Shaping a minibinder for the flagellar protein FlbD

How does a small helical protein grip a surface where greasy side chains lie among charges, hydroxyls and exposed backbone? Covering the greasy parts pays, but each polar group that loses its water needs a new partner. That was the problem posed by a patch of strands and loops on FlbD, a flagellar protein from Actinomycetes.

The target sequence, possibly a single domain, was: MILLTRLSGTAFVLNADLIERLDSTPDTIVTLVDDKKYVVMEPMDEIVSRVCAWRSRIIAGSTQPDDARPAAGRSHLSAVSADSTPEGVH

The starting minibinder, 94 residues long, was: SLSRAEIRRNVENFYRKHGSRLRDPAFVREFAAQIERDPALRRSMSPAEIRTFQRFIRTIFRTARSAKEMLALVEAEPALASAAARQMAKFANQ

Folding the sequences together gives this model.
């Protein structure tokens, strides 16, 4: 999930896995796999950075390397405070 | 505000009549001038809101390559969709 801003200034959260492509004209157009579109304030490179940061947080949380807990909780750690590492801060 | 069917009708009619002109700078200026002079928009929108509306329209005109794509772009900003479709209808009926 990534946070984006409409031209009107309204914030919304988008499932990044649904993005088919980004275009710039010069405003950024987000096209989803179902052809739904959003015109957003963020430039394309910022959106790419946010998607990369989000996916990196998922990967790090799933391995749980940054918050080692007793063995019983190790596989679950990604779902809790271990996600507090802000590699691609929002 | 317009229903979704009304928005679709206005966008499709506009694209059929003017779709080949969307990247023509003179056409874009003409449409922008209509927005600036529209008394109903001036009553309902602040100057800042009109600037955002103009930006939204320019983005649509630069991006759309079909009536279907133009409709998707118009609907991308729900707060402005009815106003965009109304302006397109006014322009198409001139």

Every structure here was predicted, and every effect came from a computed assessment of the interface, with nothing measured. Each candidate was built on the best design so far, the incumbent, and compared with it.

The first candidate changed glutamate 69 to phenylalanine, leucine 73 to valine and alanine 76 to leucine, and was predicted to diminish binding sharply. All three sat on the binder's helix 5. Glu69 had formed salt bridges with the target's Arg21 and Lys37, Leu73 had rested against its Ile29 and Lys37, and Ala76 had made a backbone hydrogen bond to its Arg6. Afterward the binder could not be placed reliably, and no single swap could be blamed.

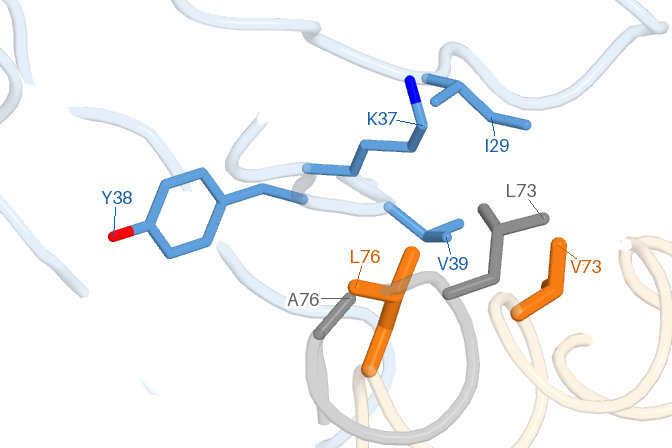
The swaps of alanine 76 to leucine and leucine 73 to valine, with old side chains gray, new ones orange, and target Ile29, Lys37, Tyr38 and Val39 blue. Only one of the repeated predictions is pictured each time, with dashes for its possible hydrogen bonds; some don't hold up in repeat predictions, and the text doesn't count them.

Swapping glutamate 77 to aspartate, in the loop after helix 5, was predicted to boost binding. Both acids lay against the target's Arg6 and hydrogen-bonded to its Ser8, but aspartate also bonded to the Ser8 backbone. The binder's Pro78 and Leu80 newly met Arg6 and Ser8, respectively. The same charge on a shorter tether probably drew the loop closer. This candidate became the incumbent.

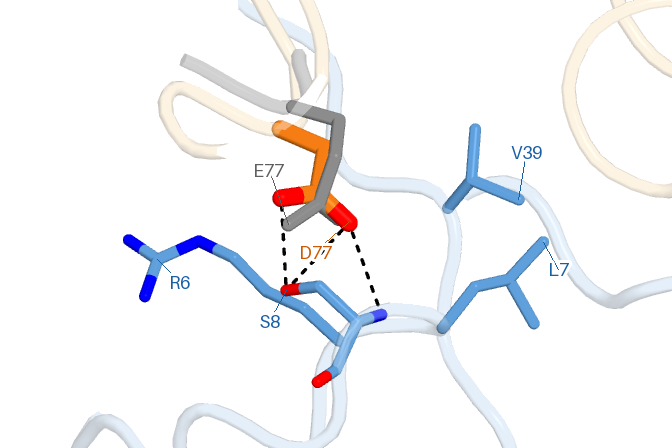
Glutamate 77 to aspartate, beside target Arg6, Leu7, Ser8 and Val39.

The next candidate combined alanine 32 to leucine, phenylalanine 53 to leucine and alanine 89 to glycine, and the prediction was a boost in binding. These positions, on helices 2, 4 and 6, had no lasting contact with FlbD before or after. Elsewhere, binder Phe56 replaced Thr59 against target Val39, and binder Thr63 left target Ile29. The helices may have resettled, but the contacts gave no clear explanation. All three swaps were carried forward.

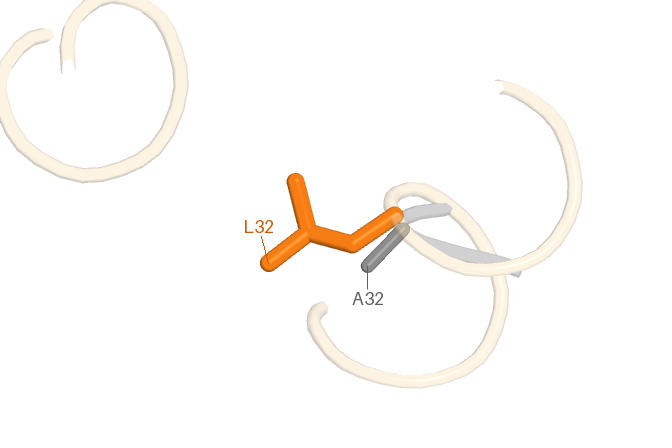
Alanine 32 to leucine, with no target residue near enough to draw.

Changing threonine 59 to tyrosine, on helix 4, was predicted to diminish binding greatly. Threonine had hydrogen-bonded to the target's Asp27. Tyrosine did too, while also reaching that residue's backbone and target Pro26 and Val39. However, binder Phe56 lost Val39, and binder Leu73 lost target Ile29. The large ring apparently made its contacts at its neighbors' expense.

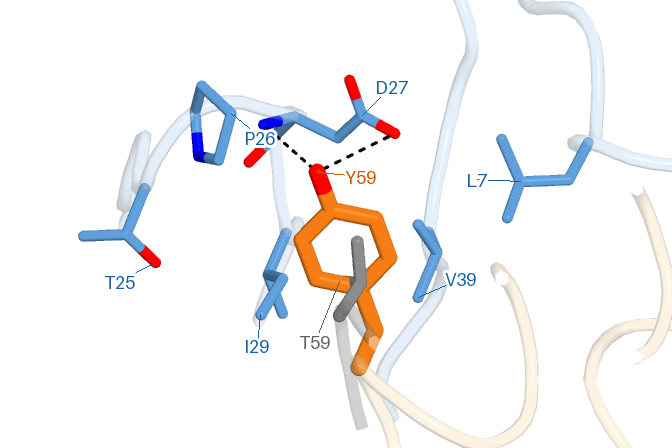
Threonine 59 to tyrosine, among target residues including Pro26, Asp27 and Val39.

With glutamate 69 to serine, predicted binding diminished. In the incumbent, this helix 5 glutamate lay along the target's Lys37 and paired with its charge, whereas serine found no stable partner. Serine was probably too short to reach the lysine, so Glu69 stayed.

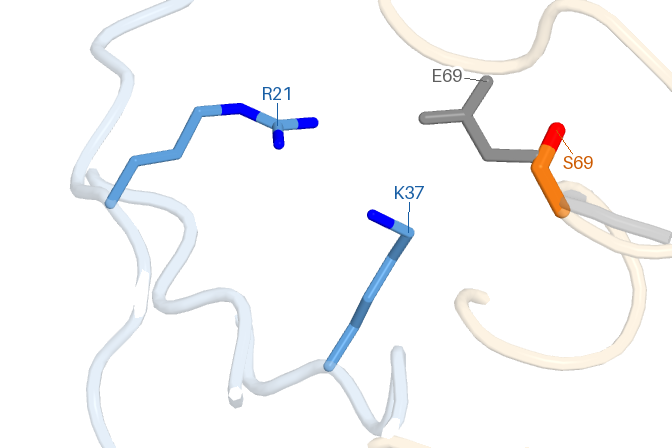
Glutamate 69 to serine, with target Arg21 and Lys37.

The swap of threonine 52 to tyrosine was predicted to diminish binding severely. The small helix 4 side chain had nestled against the target's Leu7, but the ring lay on its Met41 instead. Binder Ala76 also lost its backbone hydrogen bond to target Arg6, suggesting that bulk here disturbed the seating of the next helix too.

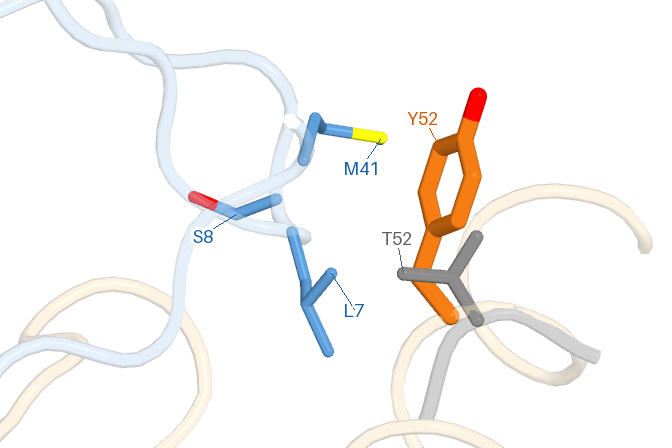
Threonine 52 to tyrosine, near target Leu7, Ser8 and Met41.

One turn along that helix, arginine 55 to isoleucine greatly diminished predicted binding. Arginine had done two jobs, leaning on the target's Leu7 and forming a salt bridge with its Asp27. Isoleucine only grazed them. A long carbon stem with a positive tip seemed well matched to a leucine beside an acid, and the short, branched replacement had neither reach nor charge.

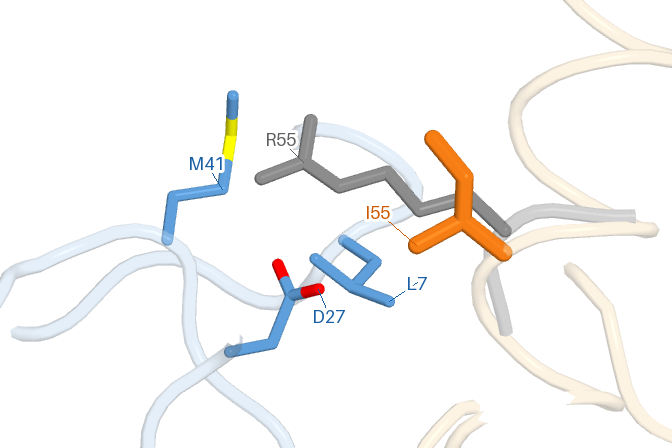
Arginine 55 to isoleucine, with target Leu7, Asp27 and Met41.

A candidate carrying leucine 73 to phenylalanine left predicted binding about where it was. From helix 5, the ring kept leucine's contacts with the target's Ile29 and Lys37 and added its Val39, while binder Thr63 lost a hydrogen bond to target Thr25. This greasy patch seemed to accept either hydrophobic residue, and the incumbent kept leucine.

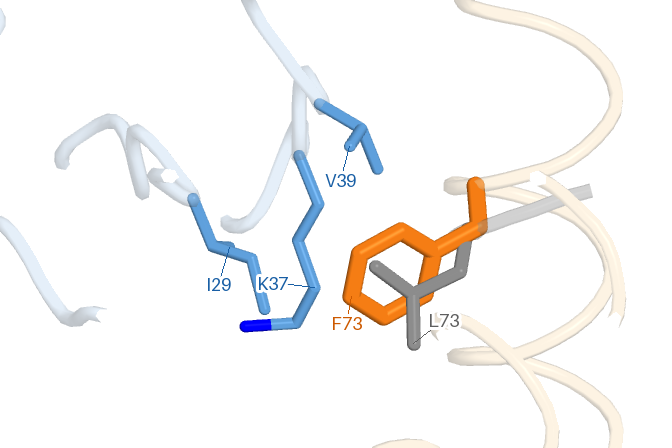
Leucine 73 to phenylalanine, beside target Ile29, Lys37 and Val39.

Changing valine 28 to threonine made no appreciable difference to predicted binding. The swap traded a methyl for a hydroxyl on helix 2, where neither side chain consistently touched FlbD. It was not retained.

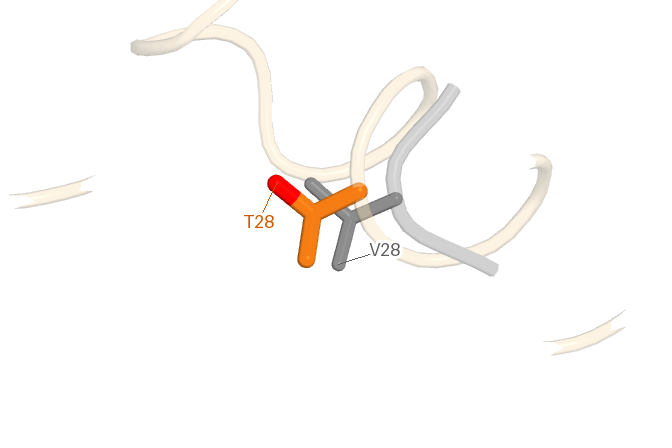
Valine 28 to threonine, with no target residue within drawing distance.

When threonine 63 went to tyrosine, modelled binding held roughly level. The helix 4 threonine had hydrogen-bonded to the target's Thr25. Tyrosine bonded instead to target Arg21 and Asp23 and spread over Ile29 and Lys37, while binder Glu69 lost its salt bridge to that lysine. Gains and losses may have cancelled, and the incumbent stood.

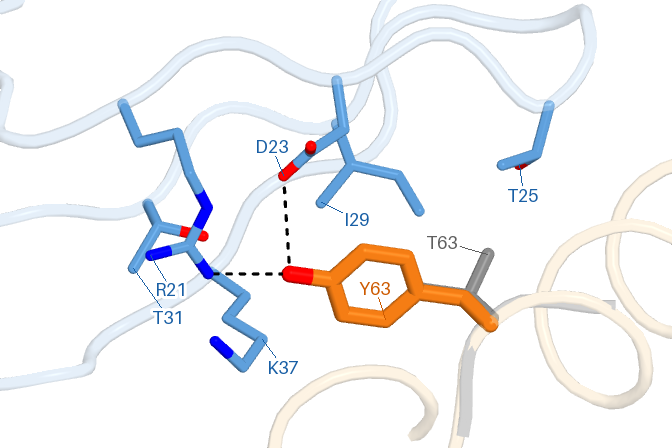
Threonine 63 to tyrosine, among target residues including Arg21, Asp23, Thr25 and Lys37.

Together, threonine 52 to glutamine, alanine 76 to lysine and leucine 80 to phenylalanine were predicted to diminish binding. Gln52 exchanged packing against the target's Leu7 for a hydrogen bond to its backbone. Lys76 kept the backbone bond to target Arg6 but now lay against target Lys36 and Lys37. On helix 6, Phe80 touched Leu7 as well as target Ser8. Crowding positive charges was one plausible cost, though the swaps were not tested separately.

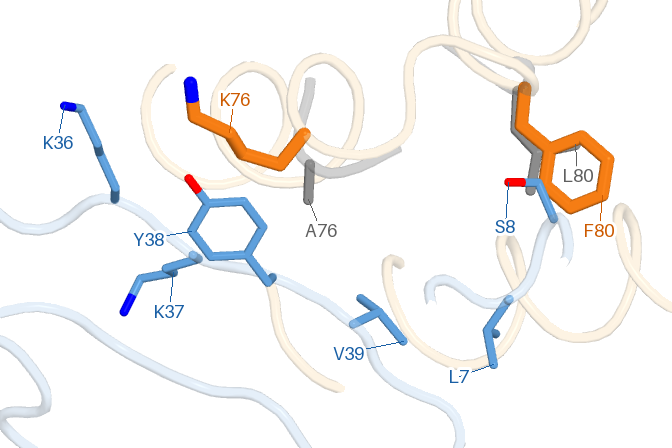
Alanine 76 to lysine and leucine 80 to phenylalanine, with target residues including Leu7, Ser8, Lys36 and Lys37.

Another candidate joined leucine 73 to phenylalanine, alanine 76 to glutamate and aspartate 77 to tyrosine, and predicted binding diminished steeply. No trustworthy arrangement of the complex emerged. Since Phe73 alone had been tolerated, suspicion fell on the other swaps or on the combination. A tyrosine could hardly have reproduced the compact hydrogen bonding between Asp77 and the target's Ser8.

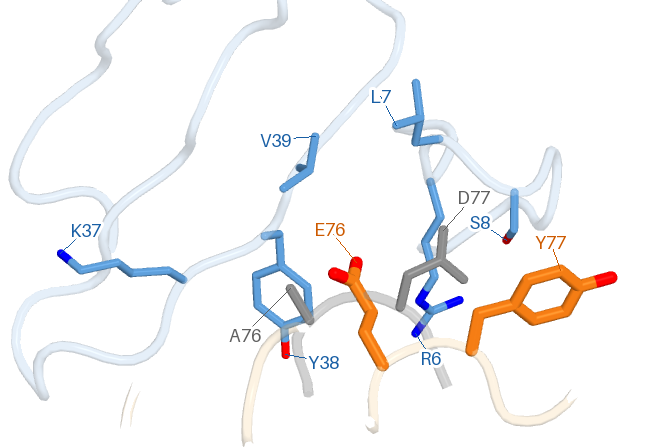
Aspartate 77 to tyrosine and alanine 76 to glutamate, with target residues including Arg6, Ser8 and Tyr38.

The swap of alanine 76 to glycine was predicted to boost binding. Removing the methyl at the end of helix 5 gave up contact with the target's Tyr38 but preserved the backbone hydrogen bond to its Arg6. Binder Thr59 regained target Val39, while binder Glu69 lost its salt bridge to target Lys37. Glycine's small size and flexibility may have let the backbone settle more comfortably against FlbD. This became the new incumbent.

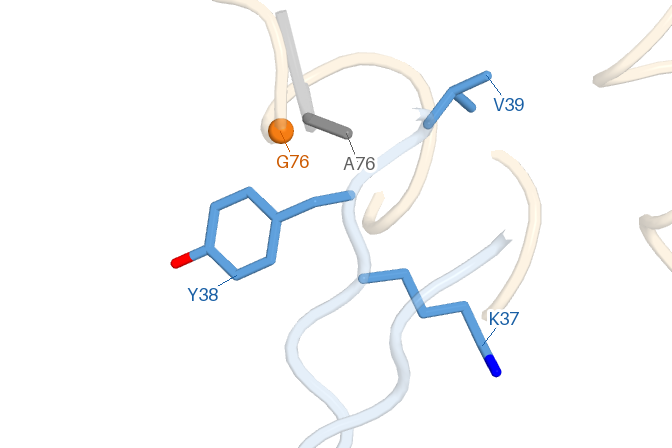
Alanine 76 to glycine, beside target Lys37, Tyr38 and Val39.

Combining arginine 62 to isoleucine, alanine 72 to tyrosine and glycine 76 to glutamate was predicted to diminish binding heavily. On helix 4, Ile62 kept arginine's contact with the target's Thr25 but lost its Pro26. Tyr72 moved from target Lys37 to Lys36 and hydrogen-bonded to target Tyr38, and Glu76 added a salt bridge with target Arg6. Meanwhile, binder Phe56 and Leu73 lost hydrophobic contacts, and binder Glu69, though paired again with Lys37, approached the like charge of target Asp35. Added bulk may have shifted the binder, but no swap was isolated.

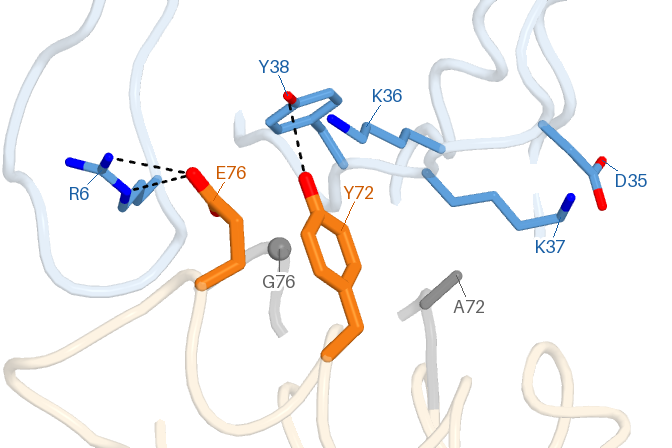
Glycine 76 to glutamate and alanine 72 to tyrosine, with target Arg6, Asp35, Lys36, Lys37 and Tyr38.

For proline 78 to aspartate, predicted binding was essentially unchanged. The loop proline had rested on the target's Arg6, and aspartate made no persistent contact despite its complementary charge. That packing therefore looked dispensable, although the incumbent kept its proline.

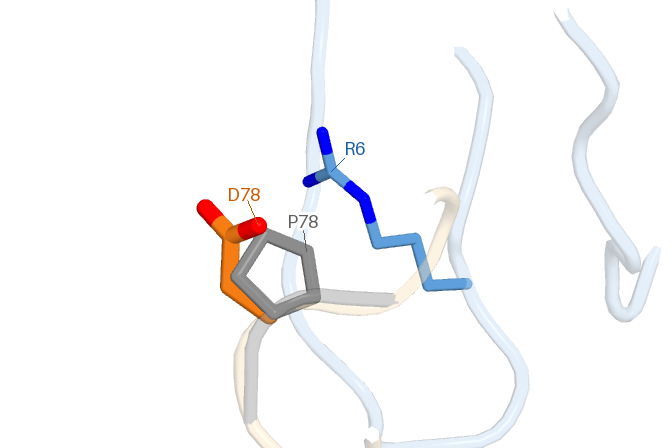
Proline 78 to aspartate, near target Arg6.

A candidate with threonine 63 to tyrosine, aspartate 77 to glutamine and proline 78 to glutamate was predicted to diminish binding sharply. Tyr63 again covered the target's Asp23, Ile29 and Lys37, and Glu78 formed a salt bridge with its Arg6. Gln77 bonded to the target backbone at Leu7 and Val39, but lost aspartate's hold on Arg6 and Ser8. Earlier tolerance at positions 63 and 78 made Gln77 the likeliest cause, without proving it.

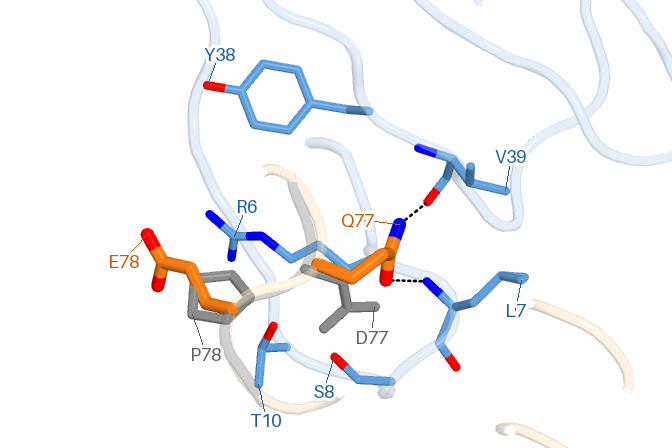
Aspartate 77 to glutamine and proline 78 to glutamate, with target residues including Arg6, Leu7, Ser8 and Val39.

Swapping alanine 72 to glutamate neither boosted nor diminished predicted binding noticeably. The longer helix 5 side chain still touched the target's Lys37 and also reached its Asp35, without forming a salt bridge. Attraction to the lysine may have been offset by the neighboring acid, and alanine stayed.

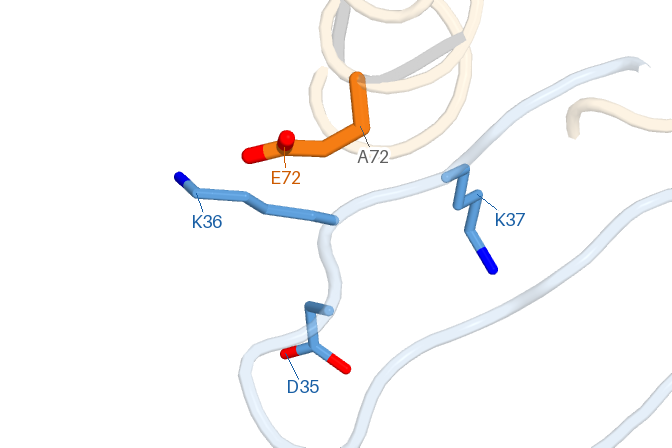
Alanine 72 to glutamate, beside target Asp35, Lys36 and Lys37.

The best design overall thus carried alanine 32 to leucine, phenylalanine 53 to leucine, alanine 76 to glycine, glutamate 77 to aspartate and alanine 89 to glycine. Together these were predicted to boost binding greatly over the start, with a confidently modelled interface.

Its sequence was: SLSRAEIRRNVENFYRKHGSRLRDPAFVREFLAQIERDPALRRSMSPAEIRTLQRFIRTIFRTARSAKEMLALVEGDPALASAAARQMGKFANQ

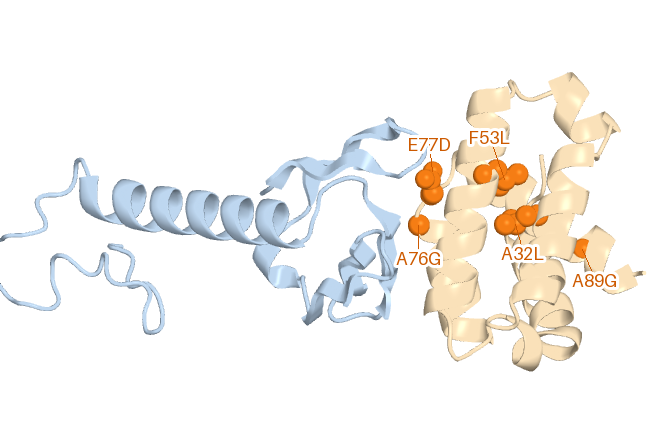
The whole final complex, with FlbD pale blue, the binder pale orange, and side chains that differ from the start as orange spheres.

So what did FlbD want from a binder? On helix 4, the predictions favored a long, positive Arg55 spanning target Leu7 and Asp27, with small threonines rather than tyrosines at 52 and 59. Binder Phe56 and Leu73 covered the target's greasy Leu7, Val39 and Ile29, and phenylalanine served about equally at 73. Beside target Lys37, they preferred glutamate to serine at 69, perhaps for its reach, since the best design lacked that salt bridge.

Where helix 5 gave way to the loop, the predictions favored compact residues: Gly76 offering its backbone to target Arg6, and Asp77 hydrogen-bonding to target Leu7 and Ser8. They also favored Leu32, Leu53 and Gly89 as a group, and tolerated the single swaps tried at 28, 63, 72 and 78. They argued against removing Arg55, and against every combination that enlarged residue 76 or replaced Asp77. Across this site, they favored a close fit that preserved the neighbors' packing over the extra contacts of a bigger side chain.